# A nanobody interface with an archaeal SWIM-type domain

A protein surface that mixes long, positively charged side chains with exposed hydrophobic ones sets a binder two tasks: covering the nonpolar area and accommodating the charges beside it. The site studied here, on a SWIM-type domain-containing protein from a Thermoprotei archaeon, is such a surface. It is largely helical, with lysine and arginine among leucines and valines. The binder is a 124-residue nanobody (VHH).

All structures and outcomes here come from computational prediction, not from an assay.

Target sequence: MEREACTTLSQISEDALRLALAKLRARFRGKSKAWLKRCAKRLKDVQRVDVDSWAVKGRPELGDRYPSYLVRVIDGRYRCSCHSPYRPYAAKRRRSVCSHVGSVVLYRLVKRLGGLGDA

Starting nanobody: QVQLVESGGGLVQTGDSLRLSCAASGRTSSLDIMGWFRQAPGKERELVAAIDTGTGTPYYADFAKGRFTISRDNAKNMLYLRMSSLKPEDTAVYYCAAIAPDDGGYVPDLKTYWGQGTQVTVSS

The two are predicted to dock like this:
Amino acid sequence: MEREACTTLSQISEDALRLALAKLRARFRGKSKAWLKRCAKRLKDVQRVDVDSWAVKGRPELGDRYPSYLVRVIDGRYRCSCHSPYRPYAAKRRRSVCSHVGSVVLYRLVKRLGGLGDA
Amino acid sequence: QVQLVESGGGLVQTGDSLRLSCAASGRTSSLDIMGWFRQAPGKERELVAAIDTGTGTPYYADFAKGRFTISRDNAKNMLYLRMSSLKPEDTAVYYCAAIAPDDGGYVPDLKTYWGQGTQVTVSS
């Protein structure tokens, strides 16, 4: 019996999801297992809202303060509304990847592996 | 940039085998995933098989399991698809694809690179 990863991805095989998770882990090598699990748990909460933007539902049990987060791709880079732009010299903070961004990266990779195109 | 060139397509009969090849060139050291997709006339493009370029772990669409084998030659930057027990419904243009980061920098976007495709036609 196949495990359902999220409602929008129910037709994707378990092998495709497993590959996507392995690649997410390889890309964000400095992130903990707990971070990776948060990204996976958020998959059902990701919804594309524009060509380069995704909404991620907030979850208090995952440490979220807001009901929703906006993740965008700007100039080929991911940005999340949970990060402040007020400190432009904070390169370490700009390199800090939240699980909202991670969940969008995972979501998009799963969609591409399923042949559904970029979503 | 990555360039992908497919070869090995052609006209075959039901039950035949065929091996597709894909030569990758350019910035190939950063490829995350390579795979084969196919598109029949009037249908959407669909995944056939994919391979993790780091581990060599394959993934297959349900229709390909047991009939198709994906493999990669790292030294030659070649991706292969061996297709056996071919059926008329396998008739399609087959595309080699690669997923890689767009460029360096903080959390770069991912891009899919496509070959131009090779026609496979399976007659009854």

Residues are numbered sequentially along each chain, not by an antibody scheme. Each mutant carries one edit to the incumbent, the best nanobody design at that point.

## CDR1 at the target's Lys23

The first edit, Asp32Glu, lengthens an acidic residue that forms a salt bridge with target Arg27, lies against target Lys23 and hydrogen-bonds to that lysine through its backbone. The mutant's predicted affinity is about the same as the starting design's. Glutamate reproduces these contacts, so the extra methylene appears to be tolerated. Asp32 stays.

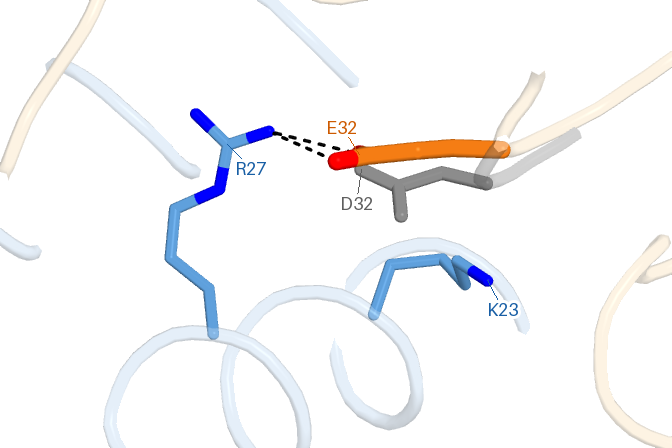
Asp32Glu beside target Lys23 and Arg27, with the old side chain in gray, the new one in orange and target residues in blue. Each close-up shows one of several predicted models, with close polar atoms joined by dashes; only those that persist from model to model count as bonds in the text.

Ile33Met replaces a branched side chain that touches target Leu19, Lys23 and Leu113. With this edit, the binder is predicted to hold the target far less firmly. No reliable binding arrangement emerges, so new contacts cannot be assigned. Methionine is also hydrophobic, which suggests that shape matters at this position.

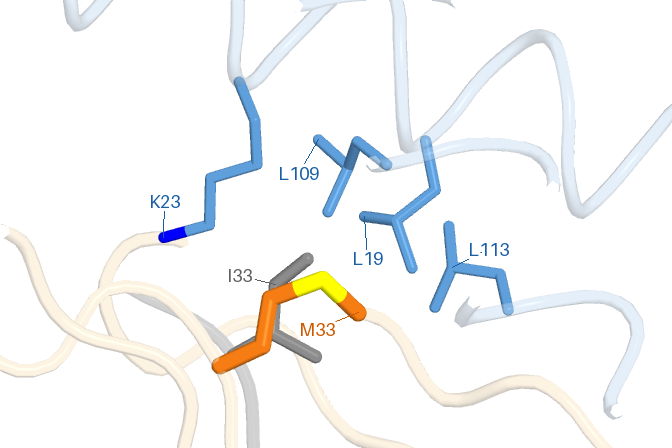
Ile33Met with target Leu19, Lys23, Leu109 and Leu113.

## CDR3 around the target's Arg27

Leu110Trp enlarges a residue that rests against target Arg27 and makes a backbone hydrogen bond to target Arg112. The modelled interaction is stronger than the incumbent's, and the edit is carried forward. Tryptophan keeps both contacts and also reaches target Lys23, Val105 and Leu109. The broad indole probably covers nonpolar surface that leucine cannot, outweighing hydrogen bonds lost by the binder's Tyr106 and Asp109.

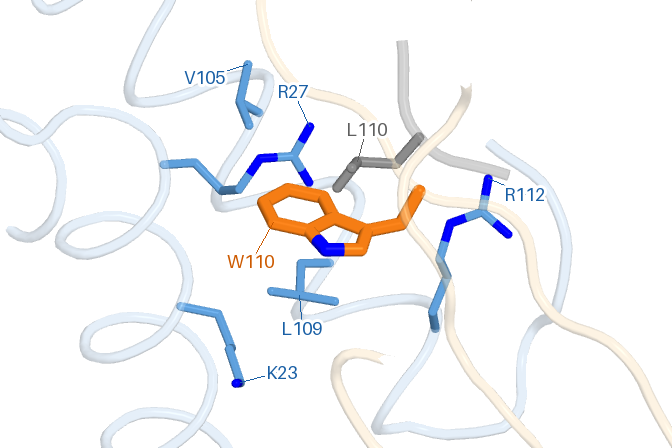
Leu110Trp with target Lys23, Arg27, Val105, Leu109 and Arg112.

Pro101Trp changes another residue that touches target Arg27. Computed affinity rises, and this mutant becomes the incumbent. Trp101 lies against both Arg27 and Phe28 of the target, while the binder's Ile99 picks up contact with target Leu109. Either the longer reach or the removal of proline's backbone constraint could account for the gain.

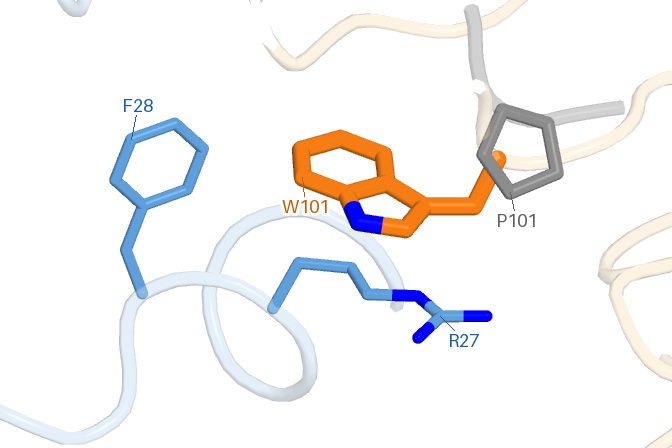
Pro101Trp with target Arg27 and Phe28.

## The target's Leu19 and Leu113

Asp52Phe, in CDR2, removes a carboxylate that pairs with target Lys23 and sits against target Leu19. The binder is expected to hold the target less firmly, and the edit is dropped. The nanobody shifts, placing the phenyl ring against target Asp15, Ala16 and Leu19, and the binder's Asp32 and Ile33 lose their packing with Lys23. The new nonpolar contact apparently does not repay the loss of the salt bridge at position 52.

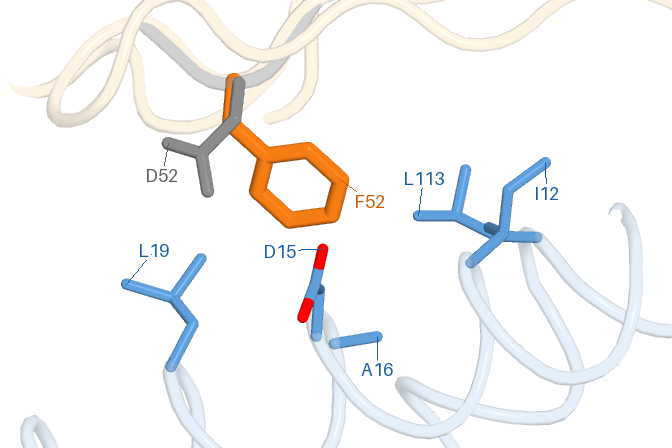
Asp52Phe with target Asp15, Ala16 and Leu19, the old binder laid onto the new pose.

Ile33Arg puts a long, charged side chain where isoleucine meets target Leu19, Lys23 and Leu113. The predicted interaction is far weaker than the incumbent's, and the complex again has no dependable geometry. Arginine probably fits this space poorly, and it would also bring a positive charge among leucines and next to a lysine.

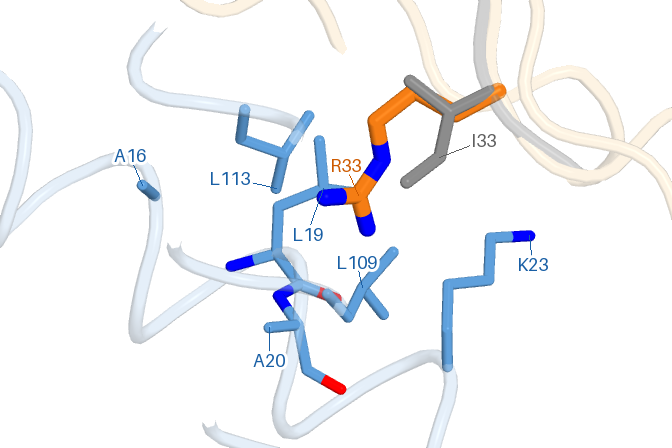
Ile33Arg near target Leu19, Lys23 and Leu113, the variant laid onto the earlier design's pose.

Thr112Phe replaces a CDR3 residue that hydrogen-bonds to target Arg112. Predicted affinity is essentially unchanged, so threonine stays. The ring touches target Leu109, Arg112 and Leu113, but the threonine's hydrogen bond disappears, as do the binder's Trp110 backbone bond to Arg112 and its Ile99 contact with Leu109. Gains and losses seem to cancel.

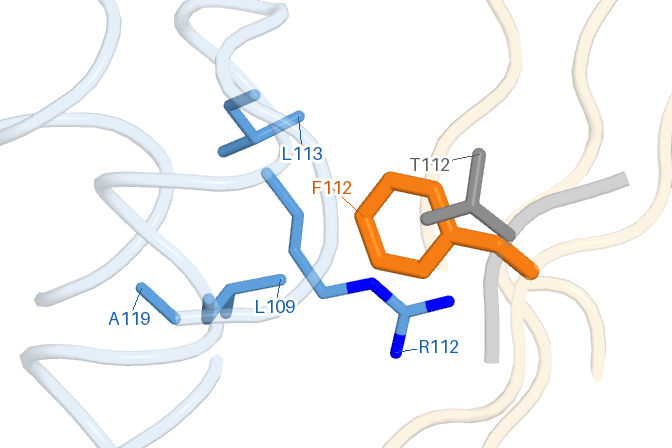
Thr112Phe with target Leu109, Arg112 and Leu113.

## Across CDR3 and CDR2

Trp110Leu restores the original residue, now with Trp101 present. The tryptophan being replaced spans target Lys23, Leu24, Arg27, Val105 and Leu109. With leucine, the modelled binder holds the target far less firmly, so Trp110 is retained. Only the contact with Leu109 and the backbone bond to target Arg112 survive at this position. The reversal supports the inference that a large side chain is needed to bridge these helical surfaces.

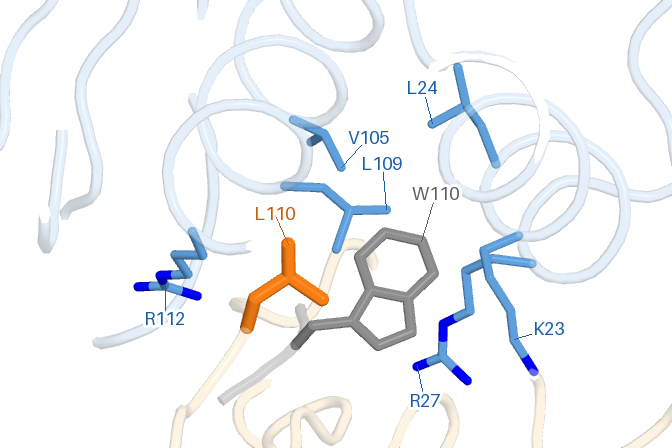
Trp110Leu with target Lys23, Leu24, Arg27, Val105, Leu109 and Arg112.

Thr53Gln alters a CDR2 residue with no consistent target contact. The computed interaction roughly matches the incumbent's, and the edit is not kept. Glutamine only grazes target Lys23, presumably too lightly to matter.

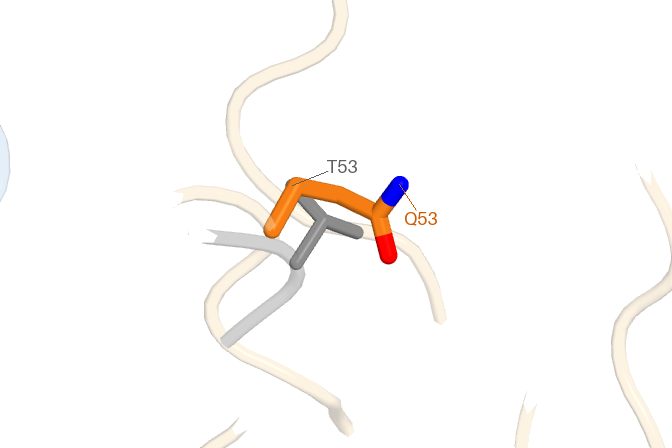
Thr53Gln, with no target residue close enough to be drawn.

Asp109Glu extends an acid that forms a salt bridge with target Arg108 and a hydrogen bond with target Tyr78. The mutant's expected affinity is about the same, and aspartate stays. Glutamate keeps the salt bridge but loses the hydrogen bond, which suggests that the charge pair is the more important of the two.

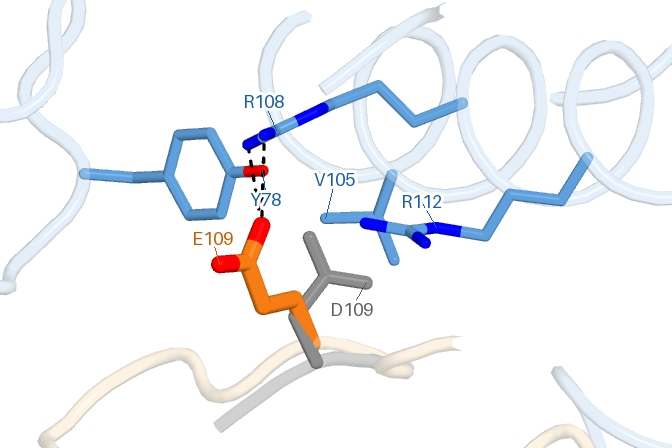
Asp109Glu with target Tyr78, Arg108 and Arg112.

Trp101Lys exchanges the indole lying against target Arg27 and Phe28 for a flexible, positive side chain. The binder is predicted to hold the target about as firmly, leaving the incumbent in place. Lysine retains contact with Arg27 but not Phe28, and the binder's Asp32 gains a salt bridge with target Lys23. The advantage over proline therefore seems not to require an aromatic ring.

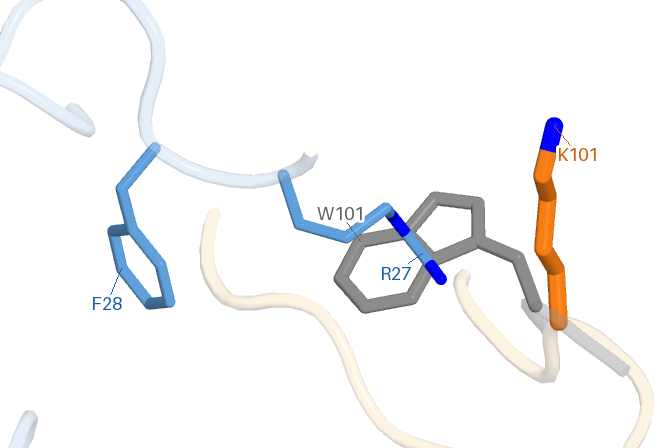
Trp101Lys with target Arg27 and Phe28.

## The target's Lys23 and neighboring leucines

Asp32Trp replaces the acid that contacts target Lys23 and pairs with target Arg27. The modelled interaction is weaker than the incumbent's, and the edit is discarded. Tryptophan keeps the Lys23 contacts and reaches target Leu109, but the salt bridge is gone and the nanobody moves, drawing its Ile33 away from target Leu19 and Leu113. Since glutamate is tolerated, lost charge, added bulk or both are the likely cause.

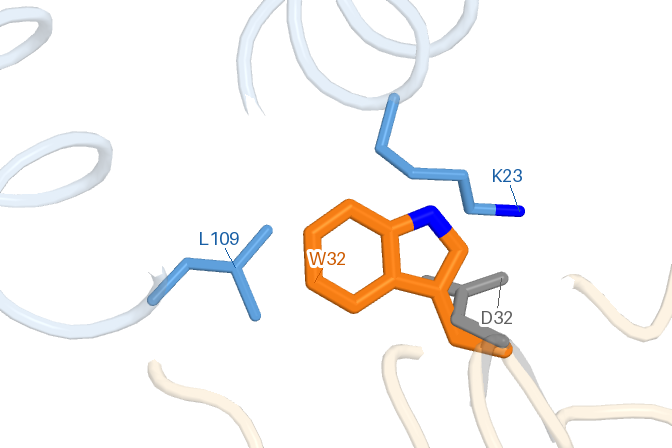
Asp32Trp with target Lys23 and Leu109, the old binder laid onto the new pose.

Asp52Leu substitutes a nonpolar residue of similar shape for the aspartate that touches target Leu19 and pairs with target Lys23. Predicted affinity falls sharply, and Asp52 stays. Leucine still touches both residues but cannot form the salt bridge, and the binder's Asp32, which now pairs with Lys23, evidently does not compensate. Together with Asp52Phe, this points to a need for negative charge at position 52 itself.

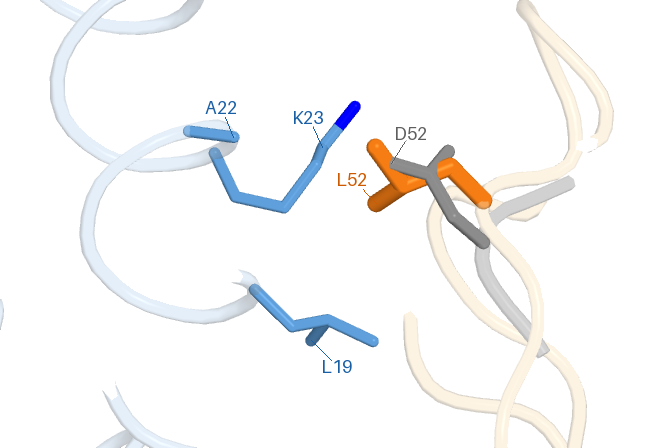
Asp52Leu with target Leu19, Ala22 and Lys23.

Ile99Asn makes a polar residue of a CDR3 isoleucine that lies against target Leu109 and Leu113. The binder is expected to hold the target far less firmly, and the model gives no trustworthy placement for it. An amide facing these leucines would probably give up bonds to water without finding replacements.

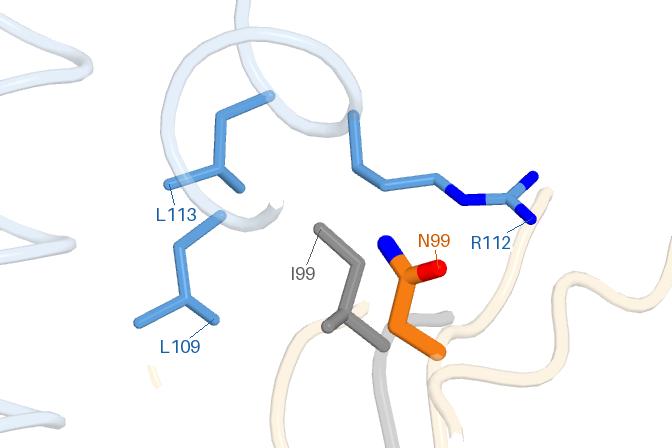
Ile99Asn with target Leu109, Arg112 and Leu113.

Ile33Leu moves the branch point of the side chain that meets target Leu19, Lys23 and Leu113. The computed interaction is weaker than the incumbent's, though the loss is smaller than with methionine or arginine. Leucine keeps both leucine contacts but misses Lys23. The position seems to favor a compact hydrophobic residue, ideally branched next to the backbone, and Ile33 stays.

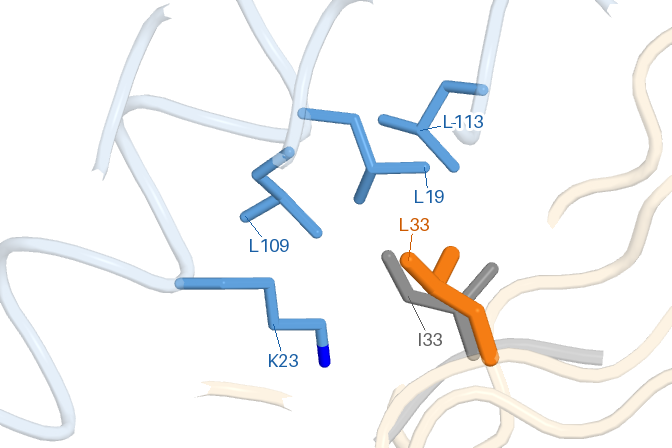
Ile33Leu with target Leu19, Lys23, Leu109 and Leu113.

## The interface rim and the target's Arg108

Tyr106Glu changes a CDR3 residue that, in the incumbent, only brushes target Gly76. Predicted affinity is higher, and the edit is carried forward. Glutamate makes only marginal contact with target Val73 and Gly76, so its direct contacts do not explain the gain. Elsewhere, the binder's Asp32 pairs with target Lys23, but that also occurs in mutants that do not improve. Longer-range attraction to the positively charged target is one possibility.

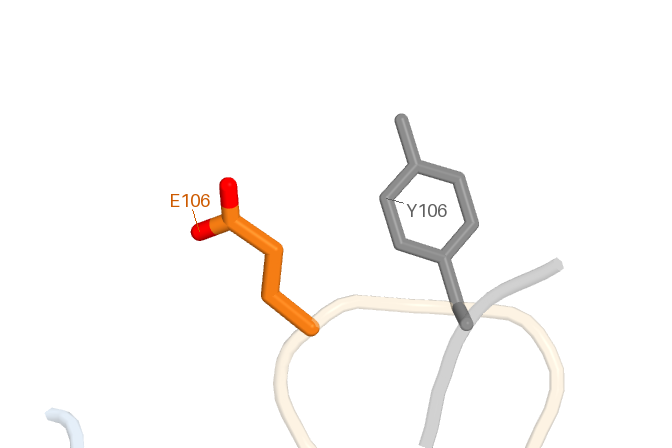
Tyr106Glu, with the old binder laid onto the new pose and no target residue close enough to be drawn.

Asp109Gln neutralizes an acid that now forms salt bridges with target Arg108 and Arg112, while sitting near the like-charged target Asp118. The modelled binder holds the target less firmly, so Asp109 stays. Glutamine makes just a hydrogen bond to Arg108. Because the similarly sized glutamate was tolerated earlier, the lost charge is the probable cause, outweighing any relief of repulsion from Asp118.

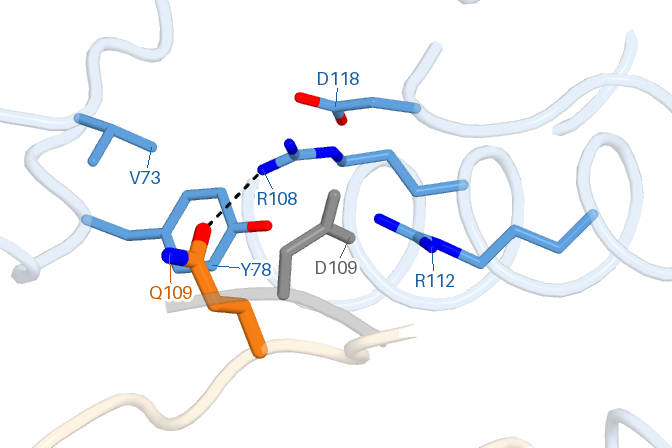
Asp109Gln with target Arg108, Arg112 and Asp118.

Thr57Ile changes a CDR2 residue that makes no stable contact with the target. The predicted interaction is on a par with the incumbent's, and the edit is not adopted. Isoleucine does not engage the target either, which probably explains the lack of effect.

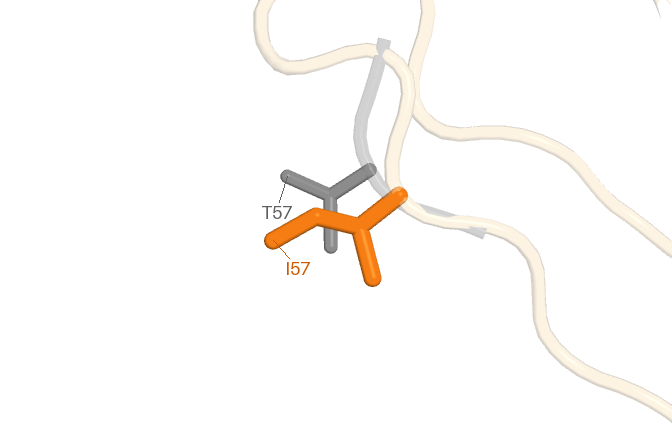
Thr57Ile, with no target residue close enough to be drawn.

## The resulting design and what the site favors

The best design overall combines Leu110Trp, Pro101Trp and Tyr106Glu. It is predicted to bind far better than the starting nanobody, and its interface is modelled with confidence.

Final nanobody: QVQLVESGGGLVQTGDSLRLSCAASGRTSSLDIMGWFRQAPGKERELVAAIDTGTGTPYYADFAKGRFTISRDNAKNMLYLRMSSLKPEDTAVYYCAAIAWDDGGEVPDWKTYWGQGTQVTVSS

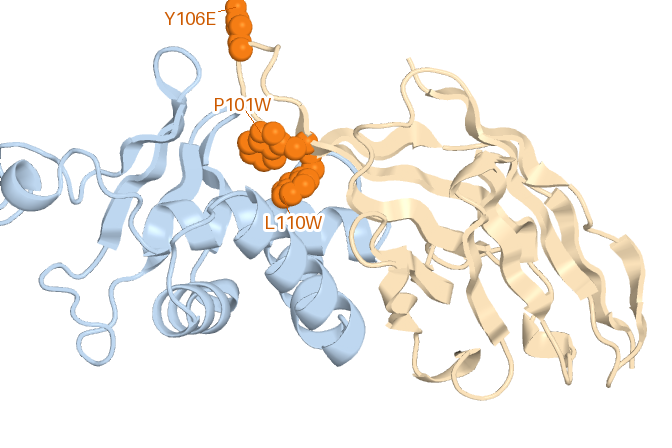
The whole final complex, with the target in pale blue, the binder in pale orange and side chains that differ from the start as orange spheres.

The predictions favor a closely fitted hydrophobic center. Binder Ile33 covers target Leu19 and the stem of Lys23, and binder Ile99 covers target Leu109 and Leu113. Position 110 does best with the large ring of tryptophan, which in the final model lies against target Val105, Arg108, Leu109 and Arg112. At position 101, near target Arg27, tryptophan improves on proline, and lysine serves about equally well.

Around this center, the predictions favor acids facing the target's positive charges: Asp52 for Lys23, and aspartate or glutamate at both position 32, for Lys23 or Arg27, and position 109, for Arg108 and, in the final model, Arg112. Glutamate is also preferred to tyrosine at 106, for uncertain reasons. The edits tried at binder positions 53, 57 and 112 make little difference.

The computed results argue against replacing the acids at 32, 52 and 109 with neutral residues, shrinking Trp110, making position 99 polar, or reshaping Ile33, even with another hydrophobic side chain.